Mutating a minibinder against an anti-sigma factor antagonist from Phycisphaerae bacterium

Target, the anti-sigma factor antagonist: MNLQDYENENGPVKRIEIDGEKATVTLSNDIDMDCSPDVRVALQVLIQRKIPVIHIDLREVPHMDSSGLATLIEALQRIKRYKGKLVLYGLQNRVKSVFEIAKLTDIFEIK

Starting binder, 83 residues: GISKIEEIMEEAMETGEKLIKYFPINSSKKEEVEELFNVRMQALEIIVEDELDEEEEEELKKMMKKEIKKFNKEVFKKFKKNN

The predicted pose of the binder on its target:
């Protein structure tokens, strides 16, 4: 399947770019129970390919609830199994606050 | 190791206390508090997974499941009178 099958200009997965050993997944919208399955499926495709470095661009994500957080944690677990690297960047203040409350800065590389 | 499991369980209890204080008793977000605690428990498992063998990982999972049930009861008690 083409990566474009997992993209939606209206979100939550706006774009998936692979450049050599790095992939960048651009997310948008609130990542909640309604949207997180689409995010999970997109990340699963990259994980199945064992992409060494996966970046998740959160600049357009104003809010994320616990289902979104669980999706990212599951992805991190799967990526660590093949010794890959997951990097999150562009956290807005509200999302950053949720990460801090759950103390997820201990396990994620955030830029 | 067993001392690492004890360290993680102390962190879990401390996190639970902070979550209850962060969300006011009259909050309608009881389920979110419970789910954030679950998310943190998963994160703690990730932090120690390389330091534990399979038997120790299974013991930790059992302890966390028990702690989650205890936390949910504590959340229920805190939010009961305001629902």
């Amino acid at each position: 399947m083409n990566l474009q099958d997992y993209e939606n200009e209206n979100g939550p997965v706006k774009r998936i770019e692979i450049d050599g050993e790095k992939a960048t997944v651009t997310l948008s919208n609130d990542i909640d129970m309604d949207c997180s399955p689409d995010v999970r499926v997109a990340l699963q495709v990259l994980i199945q390919r064992k992409i060494p470095v996966i970046h998740i661009d959160l600049r357009e994500v104003p809010h994320m609830d616990s289902s979104g957080l669980a999706t990212l944690i599951e992805a991190l677990q799967r990526i660590k199994r093949y010794k890959g690297k997951l990097v999150l960047y562009g956290l807005q203040n509200r999302v950053k606050s949720v990460f801090e409350i759950a103390k997820l800065t201990d396990i994620f590389e955030i830029k | 190791g067993i001392s690492k499991i004890e360290e993680i369980m102390e962190e879990a209890m401390e996190t639970g206390e902070k979550l209850i204080k962060y969300f006011p008793i009259n909050s309608s977000k009881k389920e979110e508090v419970e789910e954030l605690f679950n998310v943190r428990m998963q994160a703690l498992e990730i932090i120690v997974e390389d330091e534990l063998d399979e038997e120790e990982e299974e013991e930790l999972k059992k302890m966390m499941k028990k702690e989650i049930k205890k936390f949910n009861k504590e959340v229920f008690k805190k939010f009961k009178k305001n629902n």

The site was a mostly helical surface of the target, with hydrophobic L69, A70, I73, L76, V98, I101, A102, L104 and I107 among polar or charged S66, E74, Q77, K80, R81, K103 and D106. The starting binder met it mainly with helix 2, helped by helix 1. All structures and binding outcomes here came from computational prediction and were not measured. Each candidate was made from, and compared with, the best design so far, called the parent.

1. L36M ranked level with the parent and was not kept. In binder helix 2, leucine had only grazed target S66, L69, V98 and A102, whereas methionine packed against the first three. Binder E35 lost its hydrogen bond to target S66 while binder E32 gained one, so the changes may have cancelled out.

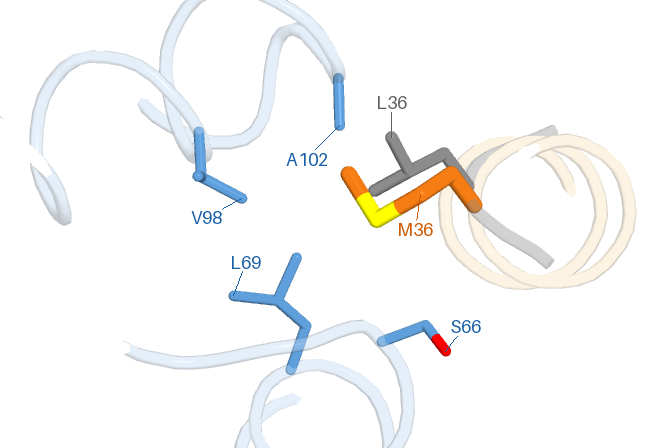
L36M beside target S66, L69, V98 and A102, with the old side chain gray, the new one orange and target residues blue. Dashes in these pictures mark polar contacts in a single prediction; the text goes by what most predictions agree on, which may be fewer bonds.

2. V39W ranked far worse. This helix 2 valine had nestled among target S66, L69, A70, I73 and L104, and with tryptophan no reliable binding mode was predicted. The indole was probably too large for the space.

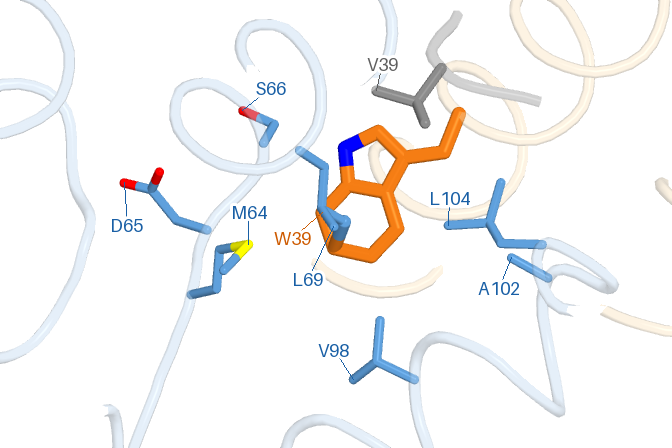
V39W with surrounding target residues, including S66, L69 and L104.

3. With E35D/I46V the modelled interface improved, making this the new parent. In helix 2, D35 rested against target S66, to which glutamate had hydrogen-bonded. V46 kept the packing on target L76 and Q77 and exchanged packing on K80 for a backbone hydrogen bond. Binder Q42 also reached target I73 and binder E49 paired with target R81, although binder R40 and A43 lost contacts with target D106 and I107. Shorter side chains may have let the helix settle differently, but neither mutation was tested alone.

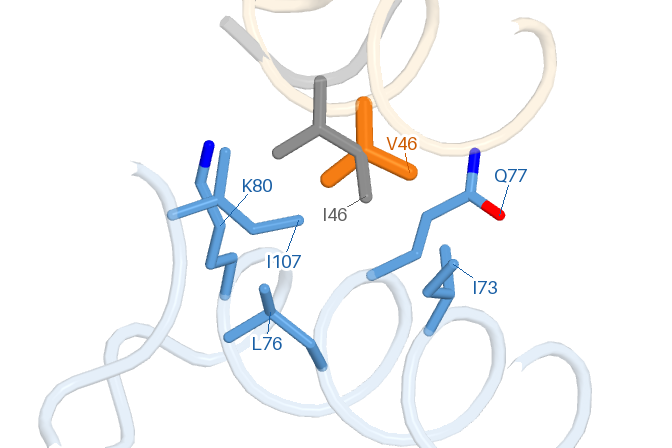
I46V near target I73, L76, Q77, K80 and I107.

4. Y22E/L36E was expected to reduce affinity sharply. Y22 in binder helix 1 had lain against target I101, and binder L36 close to target L69 and V98. The mutant could not be placed with confidence. Both mutations brought carboxylates toward hydrophobic surface, a likely cost that could not be assigned to either one.

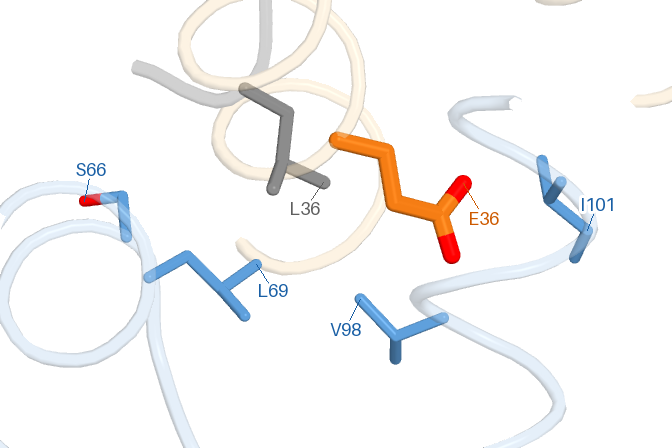
L36E near target S66, L69, V98 and I101.

5. Q42F increased predicted affinity and was carried forward. The helix 2 glutamine had packed against target I73, and phenylalanine covered both I73 and E74, plausibly offering a better nonpolar match. Elsewhere, binder L19 met target I101 and binder R40 recovered its salt bridge to target D106, while V46 lost its backbone hydrogen bond.

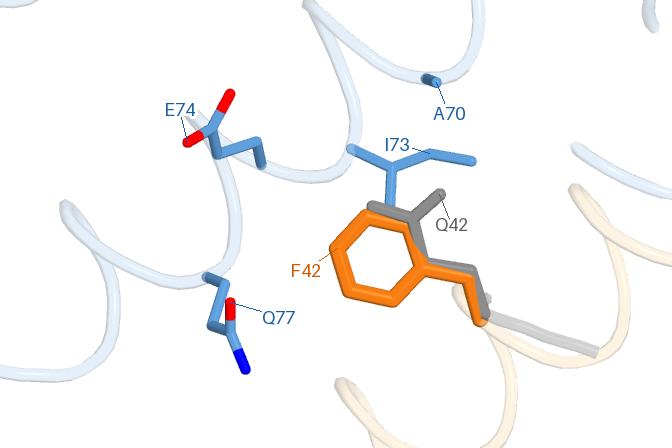
Q42F beside target A70, I73, E74 and Q77.

6. A43L/E49P ranked much worse, with no dependable complex predicted. Binder A43 had touched target I73, and binder E49 had made a hydrogen bond to target Q77 and a salt bridge to R81. Leucine may have crowded the interface, while proline could make neither polar contact and may have distorted helix 2.

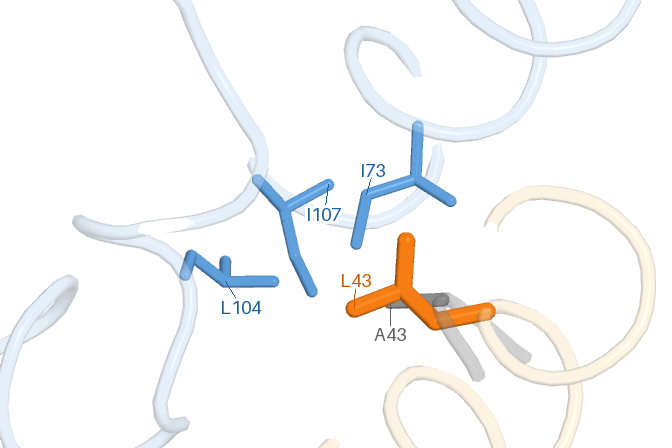
A43L among target I73, L104 and I107.

7. After E49D, predicted affinity decreased. Aspartate preserved the salt bridge to target R81 but not the hydrogen bond to Q77, and binder R40 lost its pairing with target D106. Charge alone seemed insufficient here, with glutamate's extra methylene probably needed to reach both partners.

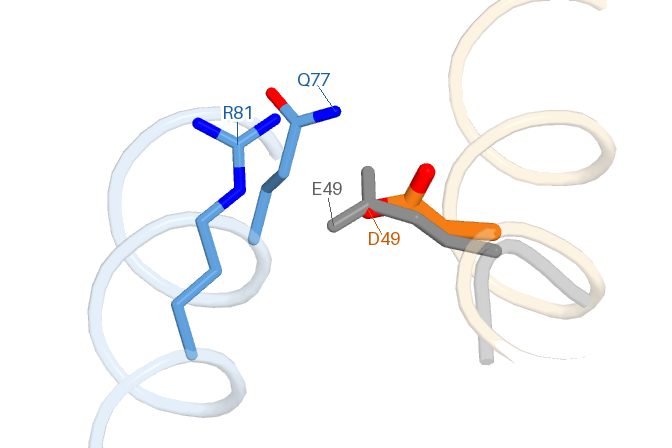
E49D with target Q77 and R81.

8. E6K/I47K/D53S ranked better and became the parent. In helix 2, K47 retained isoleucine's packing against target I107 and added a salt bridge to D106, as suits a long aliphatic chain with a positive tip. Binder positions 6, in helix 1, and 53, in a loop, had no persistent target contact before or after. The new bridge was a plausible cause, though this candidate did not isolate it.

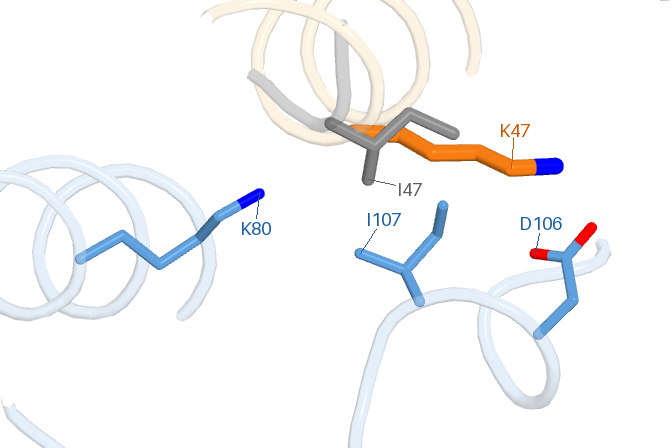
I47K beside target K80, D106 and I107.

9. K47E made the modelled interface deteriorate. Glutamate lost the salt bridge to target D106 and only brushed K80 and I107, consistent with an acid being unwelcome near D106. Further along the helix, binder D35 lost its hydrogen bond to target S66, and binder V39 its contact with target L104.

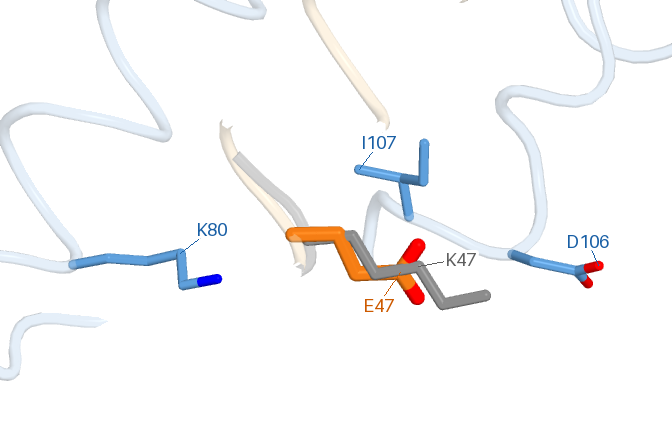
K47E beside target K80, D106 and I107.

10. V46Q caused a large drop in predicted affinity. The binder's valine had sat against target I73, L76 and Q77, with a backbone hydrogen bond to K80, and glutamine left the binding mode uncertain. Since isoleucine and valine had both been accommodated, this patch seemed to prefer a branched hydrophobic side chain to a polar amide.

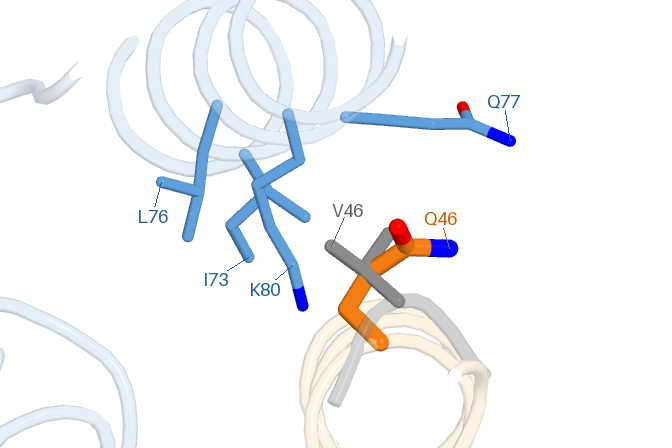
V46Q among target I73, L76, Q77 and K80.

11. With V39L/R40Y/F42L, all in helix 2, the modelled interface deteriorated badly. L39 kept target S66 but traded L69 and L104 for A70 and I73. Y40 lay against target A102 and I107, giving up arginine's salt bridge to D106 and hydrogen bond to the K103 backbone. L42 held target I73 but not E74, and binder D35 let go of target S66. Any of these losses could have contributed.

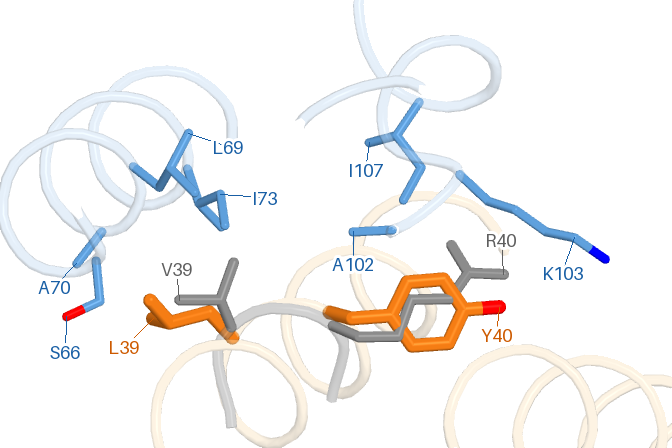
V39L and R40Y with target S66, L69, A70, I73, A102, K103 and I107.

12. F23Q/L36V/A43L ranked far below the parent and yielded no trustworthy pose. Binder loop residue F23 had contacted target I101, binder L36 had skimmed target L69 and V98, and binder A43 had packed against target I107. Lost hydrophobic cover at 23 or 36 and crowding at 43 were all possible causes.

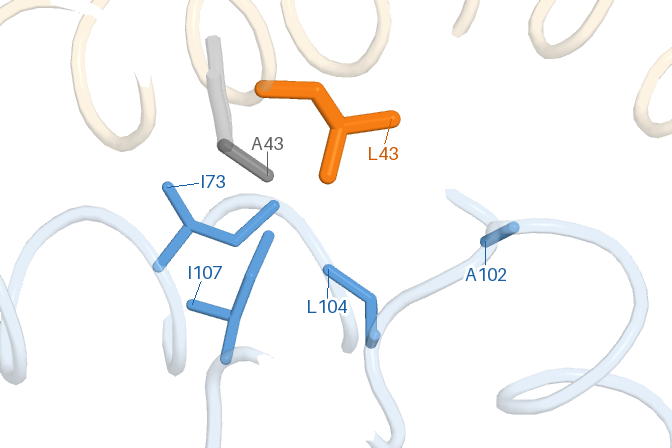
A43L with target I73, A102, L104 and I107.

13. K18R/A43V was expected to reduce affinity greatly. K18 in binder helix 1 had made only a glancing contact with target E100, whereas binder A43 sat directly against target I107. No convincing complex emerged, as with the earlier candidates that enlarged residue 43. That suggested a tight space, although other mutations were present each time.

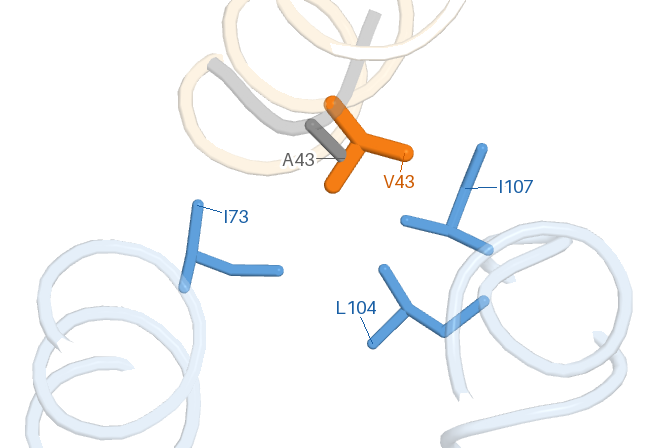
A43V among target I73, L104 and I107.

14. For E11Y/V39I/K47P, predicted affinity fell steeply, and the binder's placement was unresolved. Replacing E11 in helix 1 removed a negative charge near target D106. However, isoleucine added bulk where V39 had fitted against target S66, L69 and L104, and proline removed the lysine that paired with D106 and may have disrupted helix 2. These effects could not be separated.

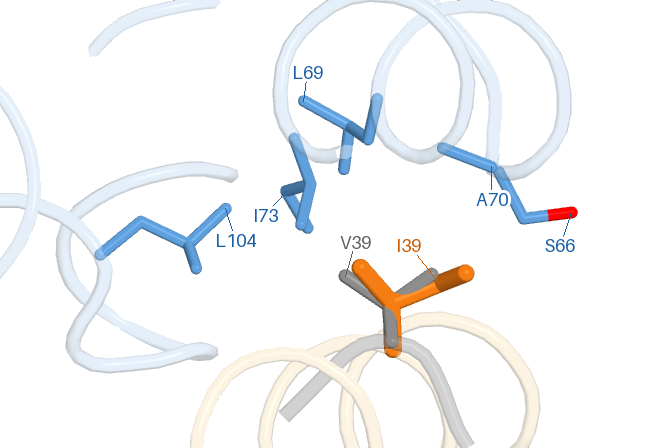
V39I among target S66, L69, A70, I73 and L104.

15. I25K ranked better and was kept. Neither residue at this binder loop position made a lasting contact with the target, so the contacts did not explain the gain.

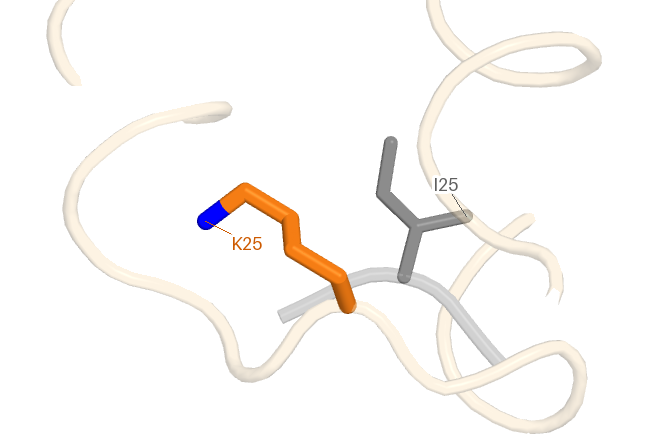
I25K, with no target residue near enough to be drawn.

16. L36M, now on the updated parent, ranked worse. Methionine again packed against target S66, L69 and V98, where leucine had lightly touched L69, V98 and A102. Binder D35 lost both its hydrogen bond and its packing with target S66. Unlike in candidate 1, binder E32 gained no replacement bond, which may account for the different result.

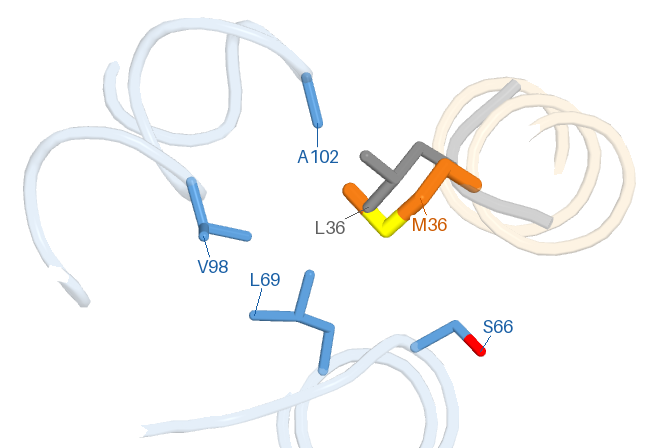
L36M beside target S66, L69, V98 and A102.

The best design was candidate 15, carrying E6K/I25K/E35D/Q42F/I46V/I47K/D53S. It ranked far better than the start, and its interface was predicted with confidence.

Final binder: GISKIKEIMEEAMETGEKLIKYFPKNSSKKEEVEDLFNVRMFALEVKVEDELSEEEEEELKKMMKKEIKKFNKEVFKKFKKNN

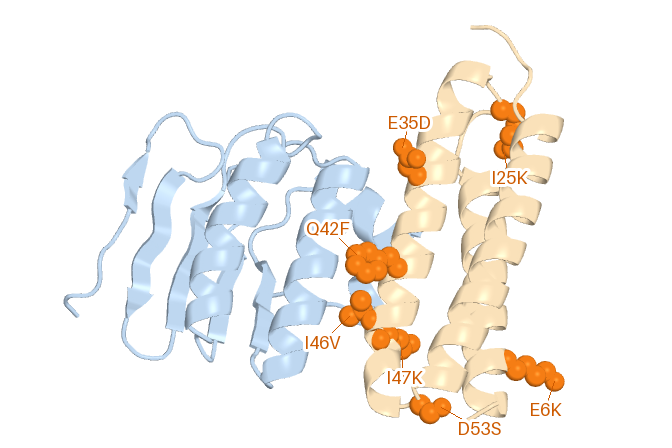
The final complex, with the target pale blue, the binder pale orange and side chains that differ from the start as orange spheres.

Overall, the predictions favored a binder helix with compact hydrophobic residues at its center: V39 against target S66, L69 and L104, A43 against I107, and V46 against I73, L76 and Q77. An aromatic ring suited binder position 42, over target I73 and E74, while binder Y22 covered target I101 from helix 1.

Around that core, the favored design paired binder D35 with target S66, binder R40 with target D106 and the K103 backbone, and binder E49 with target Q77 and R81. Lysine was preferred to glutamate at binder position 47, although in the final model it kept only its packing against target I107, without the D106 salt bridge.

On the binder, single mutations argued against tryptophan at 39, glutamine at 46, glutamate at 47 and a shorter acid at 49, and methionine at 36 brought no benefit. With less certainty, because they appeared only in combinations, the predictions also disfavored larger residues at 43, acids at 22 and 36, loss of R40, and proline in helix 2.